The starting design is a 92-residue minibinder that lays several helices and loops against a PorT family protein from Chitinophagaceae. All structures and effects described here are computed predictions, with no laboratory measurement behind them.

Target sequence: MKGGINIASYAWKSDYKRHQKETYNSKFKPNVLFHVGAVANYALTEEFSLQGGLAISGKGYKETWIDDDDDGGSSSGEKNKTSHSMFYLEIPINAVYHYKNFYVGAGPYFGYGLMGTWKWSAPGDSDSGNLFEKDDYGYSRADFGAKIQAGYRLNEKISLGLDYGIGLTKLERDWDNSPKNSVLSLSVSYWF

Starting binder sequence: GAFFMLTKKELKEIVEKLAKGEMTVEEVLKKYDLEESDKREKKALKDLAEALQGAKDKEDARARLKKINRKFGLGPDYSAIMSIAKEVAEDQ

The predicted pose of the binder on its target:
């Protein structure tokens, strides 16, 4: 049994990220979400194991910007906020090396988007919609990538973990500047 | 997401010309050197032009743009497009 928090971000192309910051005064922020699931460990040797998981994992990002219209007012410009919150069914498969109570591991993950919502707000206005809408702009439900992990076994039943998931698929297939998921996770695992 | 990696001035010019019917989507692609843009960006430009040129008044324009919003993803250039479109609709 494994659960914890996700510090979810998007990995953007550097030119795109710079353009958004310079043109719109954009600030990119993580979205704090969660994961919960099951994990199984299969010992291969005294030092190596294979771990497989099945989890629901939150991914997304946040962004803020100011619409100033260059009207010259010192307090002019409306602060806008947007957030993406998605939940994937995720299957990671990791090779894990154990050393004393520490472990490190890496491997691929396979994800399928179950639900996803974008939300936008500004003073006096808001909107929301479905990120996985079946249209020309909808996000792909498939998310493939790699994970690296490190952790510490507190005792025979409880482990603390740190994972970094590196998305390798574009969220929007037909967009050259599409981001990819980039998620840092902290977890507690309980072993029966 | 971003419409294109354009300046605010360029974006304003495009929205105004499309809304007034002074340029076609094809003419915009040529003038602003966007012919090499990806399929998503070209589709977004076509959808934007259709919404702006089809609107009967300010409220209709806003409603059409909000309906398209899910196609662009809400981000900085969408909010700028909405602001410009409101100004153009009010001048008609």
């Amino acid at each position: 049994m494994k659960g914890g928090i996700n510090i979810a971000s998007y990995a953007w192309k550097s030119d795109y990220k710079r353009h958004q910051k310079e043109t719109y005064n954009s600030k990119f922020k993580p979205n704090v979400l969660f994961h919960v699931g099951a994990v199984a460990n299969y010992a291969l040797t005294e030092e190596f194991s294979l771990q497989g998981g099945l989890a629901i994992s939150g991914k997304g990002y946040k962004e803020t910007w100011i619409d100033d219209d260059d009207d010259g007012g010192s307090s002019s410009g409306e602060k806008n906020k947007t957030s993406h919150s998605m939940f994937y069914l995720e299957i990671p498969i990791n090779a894990v090396y154990h050393y004393k109570n520490f472990y490190v591991g890496a491997g691929p993950y396979f994800g399928y988007g179950l639900m996803g919502t974008w939300k936008w707000s500004a003073p006096g206005d808001s909107d929301s919609g479905n990120l996985f809408e079946k249209d020309d702009y909808g996000y792909s439900r498939a998310d493939f990538g790699a994970k690296i992990q490190a952790g510490y076994r507190l005792n025979e039943k409880i482990s603390l973990g740190l994972d970094y998931g590196i998305g390798l698929t574009k969220l929007e297939r037909d967009w050259d500047n599409s981001p990819k998921n980039s998620v840092l996770s902290l977890s507690v695992s309980y072993w029966f | 997401g971003a419409f294109f990696m354009l300046t605010k001035k360029e974006l304003k010019e495009i929205v105004e010309k499309l809304a007034k019917g002074e340029m076609t989507v094809e003419e915009v692609l040529k003038k602003y050197d966007l012919e090499e843009s990806d399929k998503r960006e070209k589709k977004a430009l076509k959808d934007l032009a259709e919404a702006l040129q089809g609107a009967k008044d300010k409220e209709d324009a806003r409603a059409r743009l909000k309906k398209i919003n899910r196609k662009f993803g809400l981000g900085p250039d969408y909010s700028a497009i909405m602001s410009i479109a409101k100004e153009v609709a009010e001048d008609q």

Near the binder's N-terminus, Met5 rests on target Asp15, Tyr16 and His19, and Lys8 on target Thr23 and Tyr24. Binder helix 3 faces acidic target loops that also carry Tyr137 and Trp175. Helix 4 and the following loop cover target Trp118, while helix 5 begins against target Tyr24 and Trp65. Each round makes replacements in the template, the best binder so far, which is initially this design.

## Round 1: positions 41 and 76

The replacements are glutamate 41 to arginine and proline 76 to aspartate. Glu41, in helix 3, grazes target Trp175 and Asn177, while Pro76, in helix 5, sits against target Tyr24, Glu63 and Trp65. Predicted binding is far weaker, and no reliable pose emerges. Aspartate may be ill suited to aromatic rings flanked by an acid, but its effect cannot be separated from that of Arg41.

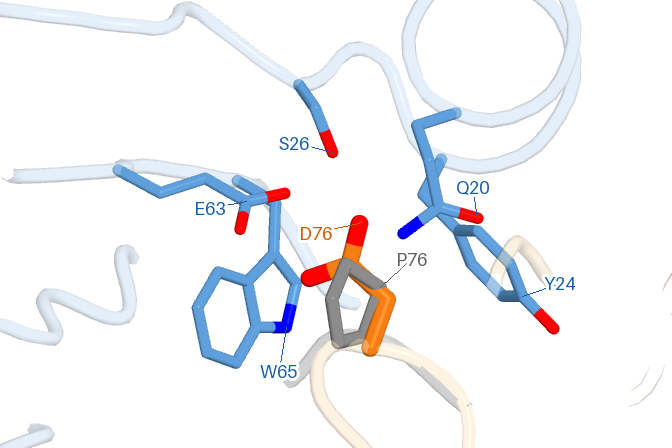
Proline 76 to aspartate, overlaid on the template's pose, with the old side chain gray, the new one orange, and target residues including Tyr24, Glu63 and Trp65 blue. Dashes in these pictures mark polar contacts in a single prediction; some don't hold up in repeat predictions, and the text doesn't count them.

## Round 2: positions 40 and 76

Arginine 40 to glutamine is paired with proline 76 to phenylalanine. Arg40, in helix 3, lies along target Tyr137, Asp174 and Trp175 and forms a salt bridge with Glu172. Predicted affinity again decreases sharply. The binder cannot be placed with confidence, so crowding by the larger ring at position 76 is only a conjecture.

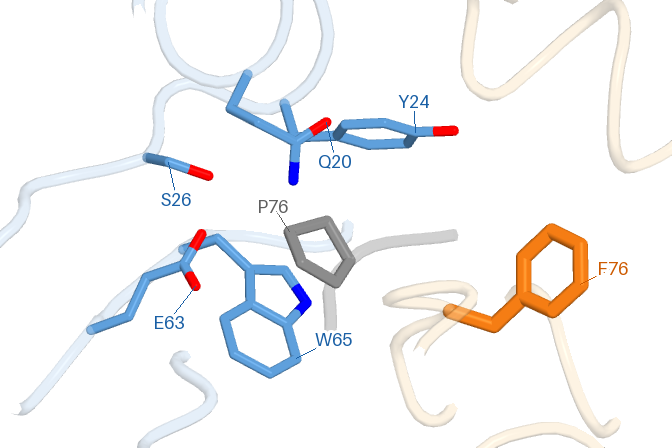
Proline 76 to phenylalanine, overlaid on the template's pose, near target Tyr24, Glu63 and Trp65.

## Round 3: position 44

Alanine 44 to proline alters a residue that just brushes target Tyr137. The variant is predicted to bind more weakly. Pro44 actually makes fuller contact with that ring, so the cost probably lies within helix 3, where proline cannot donate a backbone hydrogen bond.

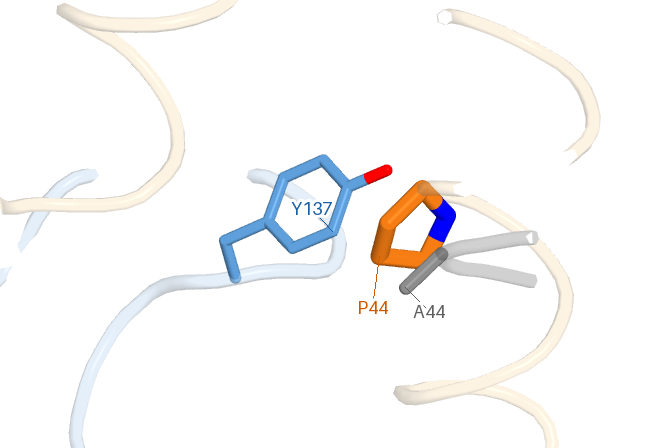
Alanine 44 to proline, beside target Tyr137.

## Round 4: positions 47 and 75

This round combines aspartate 47 to glutamate with glycine 75 to valine. Asp47 hydrogen-bonds to target Tyr137, and Gly75, in a loop, lightly touches target Trp65. The pair is predicted to impair binding. In a shifted pose, Val75 meets target Trp65 and Trp120, bonding to the former through its backbone, but Glu47 loses hold of the target. The longer acid may misplace its carboxylate, or valine may strain the loop.

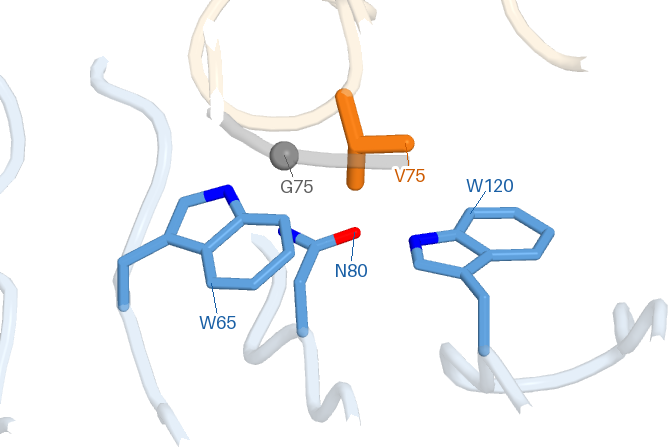
Glycine 75 to valine, with target Trp65, Asn80 and Trp120.

## Round 5: positions 40 and 47

Arginine 40 to valine and aspartate 47 to tryptophan replace the polar partners of target Glu172 and Tyr137. Predicted binding is essentially unchanged, and the template stays. Val40 touches target Asp174 and Trp175, and Trp47 leans on target Tyr137. Nonpolar contact may make up for the lost salt bridge and hydrogen bond.

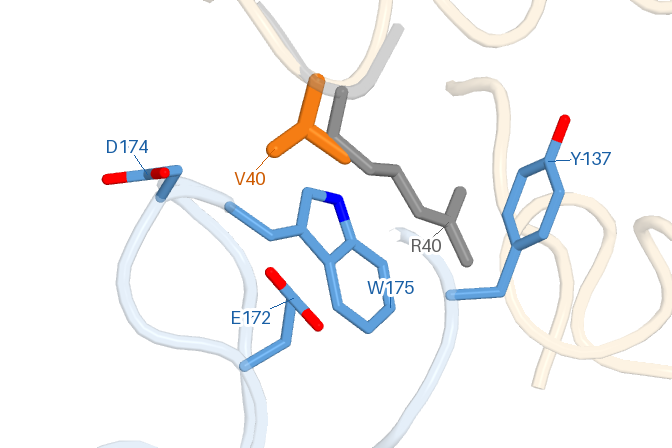
Arginine 40 to valine, among target Tyr137, Glu172, Asp174 and Trp175.

## Round 6: position 74

Leucine 74 to histidine changes a loop residue resting on target Trp118. The replacement is predicted to be harmless, though without benefit, and is not kept. His74 retains that contact and adds a backbone hydrogen bond to target Thr82, suggesting that its ring covers the tryptophan about as well as leucine does.

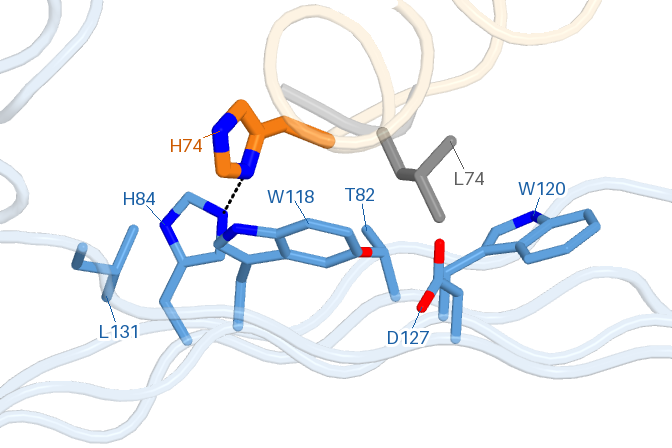
Leucine 74 to histidine, near target Thr82, His84, Trp118 and Trp120.

## Round 7: positions 4 and 40

Phenylalanine 4 to tyrosine accompanies arginine 40 to methionine. Phe4, in the N-terminal loop, skims target His19, while Arg40 pairs with target Glu172. Predicted affinity decreases. Tyr4 settles against target Asp15, Tyr16, His19 and Asn177, but binder Met5 loses its contact with Tyr16 and His19. Met40 lacks both the salt bridge and the contact with target Trp175. Either set of losses could outweigh the gains.

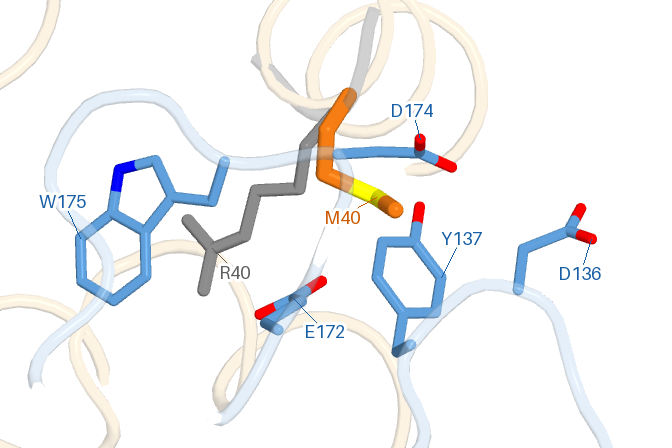
Arginine 40 to methionine, with target Tyr137, Glu172, Asp174 and Trp175.

## Round 8: positions 40 and 44

Arginine 40 to tyrosine and alanine 44 to glutamate both fall in helix 3, where the old residues adjoin target Tyr137. This variant is predicted to bind more tightly and becomes the template. Tyr40 keeps arginine's neighbours, giving up the salt bridge but gaining a backbone-to-backbone hydrogen bond with target Asp174. Its ring plausibly suits target Tyr137 and Trp175. Glu44 hardly reaches the target, although this round alone cannot apportion the gain.

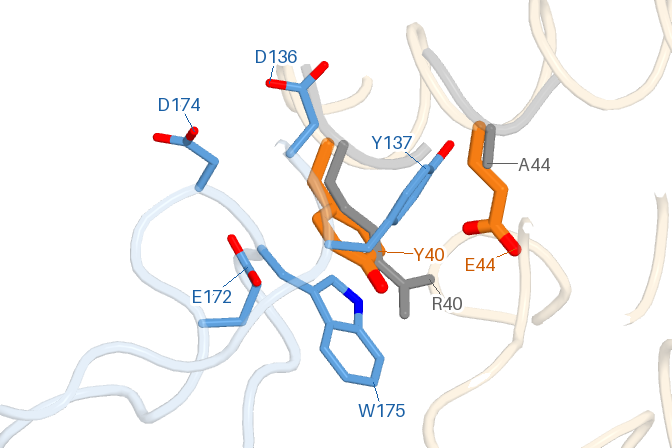
Arginine 40 to tyrosine and alanine 44 to glutamate, near target Tyr137, Glu172, Asp174 and Trp175.

## Round 9: positions 4, 40 and 77

The replacements are phenylalanine 4 to tryptophan, tyrosine 40 to aspartate and aspartate 77 to tyrosine. In this template Phe4 has no lasting contact, Tyr40 spans the acidic loops, and Asp77 lies on target Tyr24. Together they are predicted to be harmful. The pose moves, with Trp4 reaching target Trp175 and Tyr77 engaging target Tyr16, Gln20 and Tyr24. Asp40, however, loses the aromatic contacts and sits beside target Asp174, while binder Glu44 nears target Glu172. Charge repulsion is a likely contributor.

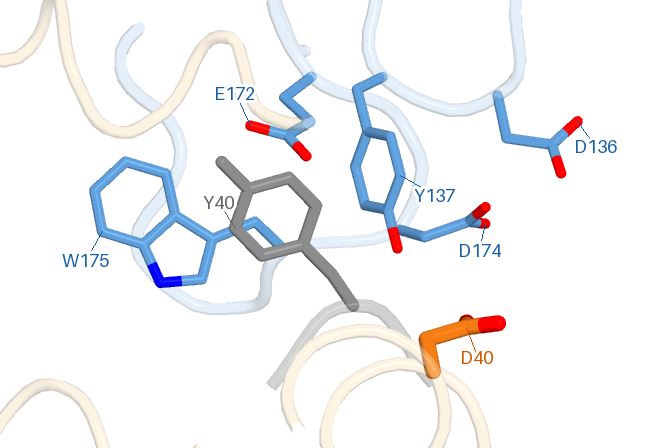
Tyrosine 40 to aspartate, with target Tyr137, Glu172, Asp174 and Trp175.

## Round 10: positions 4, 40 and 74

Phenylalanine 4 to valine, tyrosine 40 to glutamate and leucine 74 to valine are made in the same template, where Leu74 rests on target Trp120. Predicted binding is much weaker. Val4 finds no stable partner, and Val74 touches target Trp65, Trp118 and Trp120. Glu40 loses target Tyr137 and brings its charge close to Glu172 and Asp174, again suggesting repulsion.

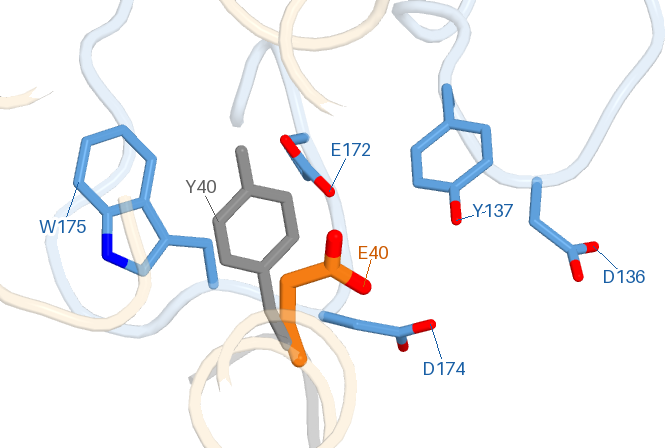
Tyrosine 40 to glutamate, near target Glu172, Asp174 and Trp175.

## Round 11: positions 70, 77 and 89

Arginine 70 to histidine, in helix 4, joins aspartate 77 to arginine and alanine 89 to phenylalanine, in helix 5. Arg70 lies on target Trp118 and forms salt bridges with Glu133 and Asp135. Asp77 touches target Tyr24, and Ala89 has no regular partner. Predicted affinity increases, and all three replacements are carried forward.

In the adjusted pose, His70 keeps the contact with target Trp118 and adds a backbone hydrogen bond to it. Arg77 stays on target Tyr24, Phe89 remains off the interface, and binder Phe4 and Ser79 pick up target Trp175 and Trp65, respectively. A better fit against the tryptophans may explain the gain, but no single replacement can be credited.

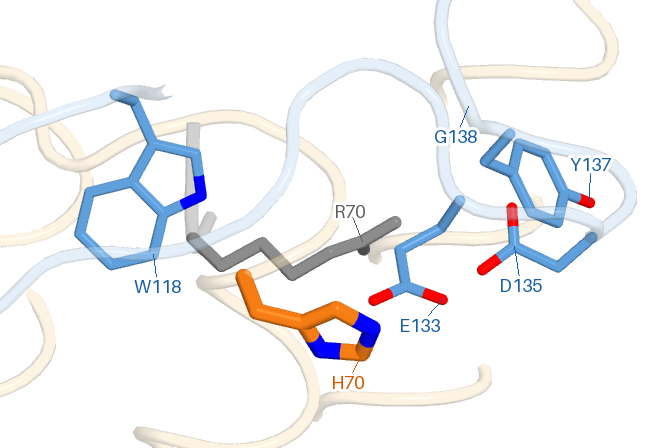
Arginine 70 to histidine, among target Trp118, Glu133, Asp135 and Tyr137.

## Round 12: positions 36 and 40

Glutamate 36 to lysine is combined with tyrosine 40 to lysine. Glu36 is a loop residue without sustained target contact, whereas Tyr40 touches target Tyr137, Glu172, Asp174 and Trp175. Predicted affinity holds about level, so the template stands. Lys40 gives up target Tyr137 but gains a salt bridge to Glu172 and a backbone hydrogen bond with Asp174, perhaps offsetting the loss. Lys36 remains unengaged.

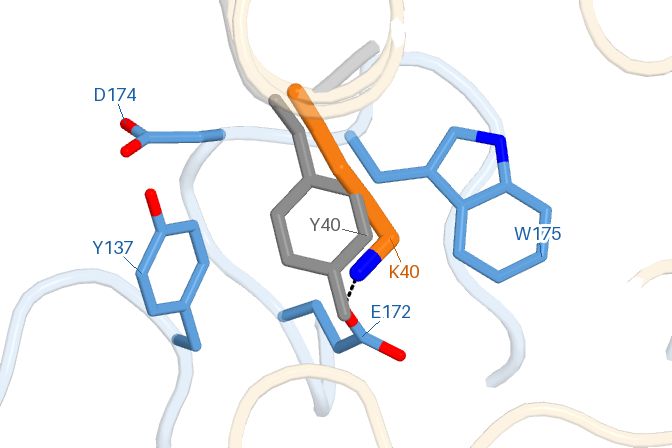
Tyrosine 40 to lysine, with target Tyr137, Glu172, Asp174 and Trp175.

## Round 13: position 40

Tyrosine 40 to lysine is now made alone, removing the same ring from beside target Tyr137. The variant is predicted to bind more weakly. Lys40 again pairs with target Glu172 and loses Tyr137, this time without the backbone bond. The salt bridge apparently cannot replace the ring. By comparison, Lys36 seems to compensate in the previous round, possibly through longer-range attraction to the acidic target.

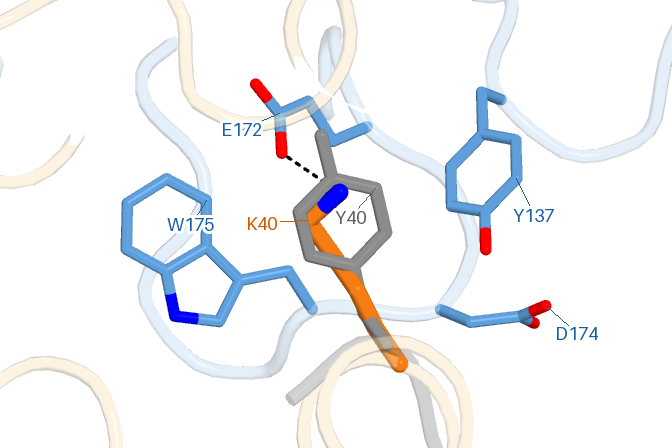
Tyrosine 40 to lysine, beside target Tyr137, Glu172, Asp174 and Trp175.

## Round 14: positions 11 and 76

Leucine 11 to tyrosine comes with proline 76 to phenylalanine. Leu11, in helix 1, grazes target Tyr24, and Pro76 nestles against target Tyr24, Glu63 and Trp65. The combination is predicted to impair binding. Tyr11 makes no lasting contact, and Phe76 exchanges target Glu63 for Asp67. The binder shifts and its Leu74 leaves target Trp118, as might happen if a bulky ring fits poorly in proline's place.

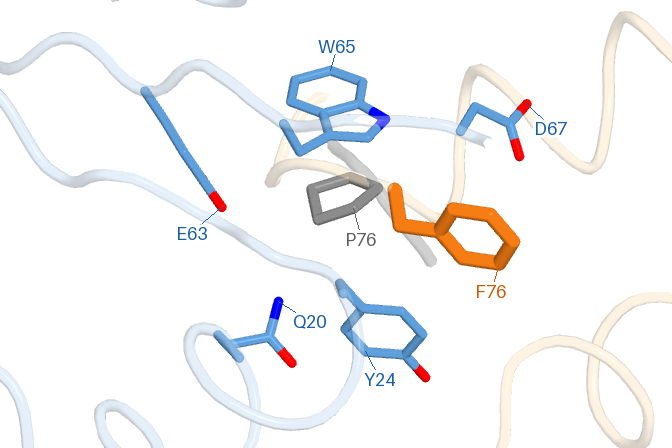
Proline 76 to phenylalanine, among target Tyr24, Glu63, Trp65 and Asp67.

## Round 15: positions 40 and 69

Tyrosine 40 to phenylalanine removes a hydroxyl beside the target's acidic loops, and asparagine 69 to valine alters a helix 4 residue that brushes target Trp118. Predicted affinity decreases steeply. Phe40 keeps tyrosine's neighbours, Val69 has no stable contact, and binder Met5 loses target Asp15 and Tyr16. These changes do not readily explain so large an effect. The missing hydroxyl or valine's low helix propensity could contribute.

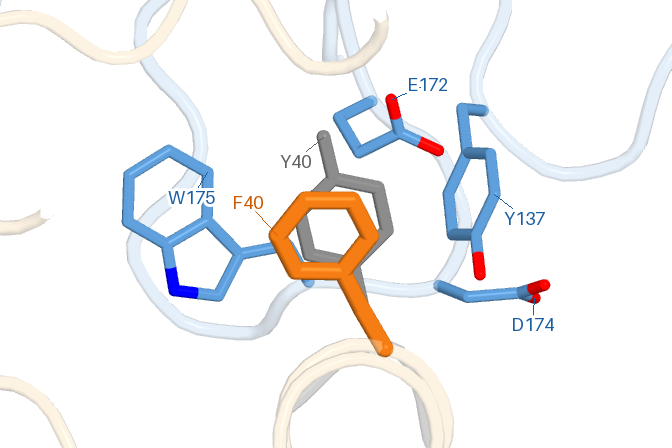
Tyrosine 40 to phenylalanine, with target Tyr137, Glu172, Asp174 and Trp175.

## Round 16: position 44

Glutamate 44 to alanine restores the starting residue at a site now without persistent target contact. The replacement is predicted to be helpful and is kept. Ala44 is no more engaged, but binder Glu41 now hydrogen-bonds to target Trp175, and His70 reaches target Tyr137. Removing a negative charge near the acidic loops, or stabilising the helix, may help the binder settle. The result also suggests that Tyr40 supplies the gain in round 8.

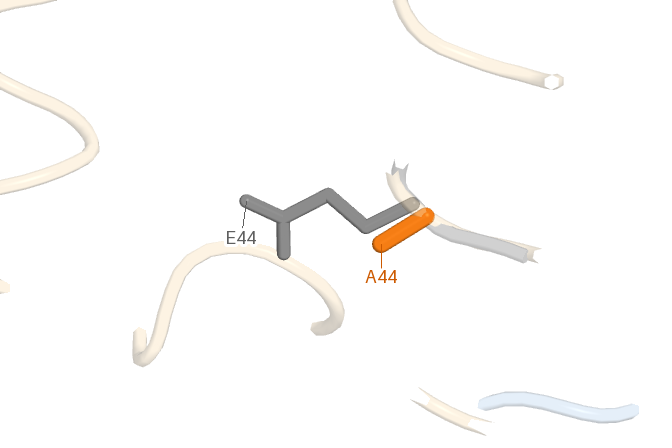
Glutamate 44 to alanine, with no target residue near enough to be drawn.

## The resulting design

The template from round 16 is the best design overall, with a confidently modelled interface and far stronger predicted binding than the start. It carries arginine 40 to tyrosine, arginine 70 to histidine, aspartate 77 to arginine and alanine 89 to phenylalanine.

Final binder sequence: GAFFMLTKKELKEIVEKLAKGEMTVEEVLKKYDLEESDKYEKKALKDLAEALQGAKDKEDARARLKKINHKFGLGPRYSAIMSIAKEVFEDQ

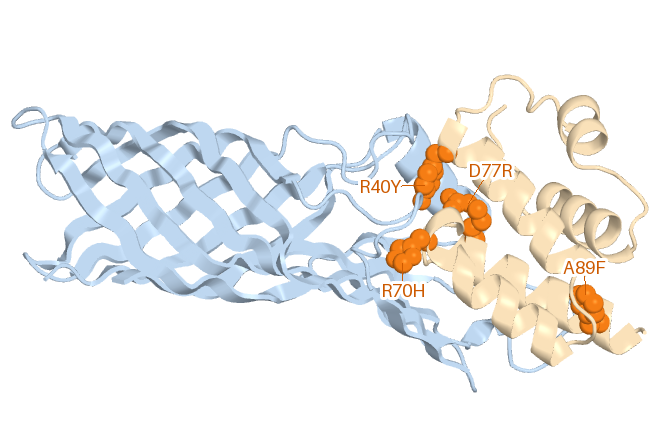
The final complex, with the target pale blue, the binder pale orange, and side chains that differ from the start as orange spheres.

The predictions favor a binder that covers this target's aromatic residues without adding negative charge beside its acidic loops. At binder position 40 they favor tyrosine, which reaches target Tyr137, Glu172, Asp174 and Trp175. Nearby they favor alanine at 44, while Asp47 hydrogen-bonds to target Tyr137. Binder His70 and Leu74 cover target Trp118, and histidine is also tolerated at 74. The compact Pro76 fits against target Tyr24 and Trp65, with Arg77 hydrogen-bonding to target Tyr16. Binder Met5 and Lys8 rest on the target's helical residues, and Lys43 and Arg62 pair with target Asp136 and Asp125, though these positions are untested.

The predictions disfavor proline or glutamate at 44 and lysine alone at 40. Acids at 40, any departure from Pro76, and Phe40 together with Val69 also accompany weaker predicted binding, although that evidence comes only from combined replacements.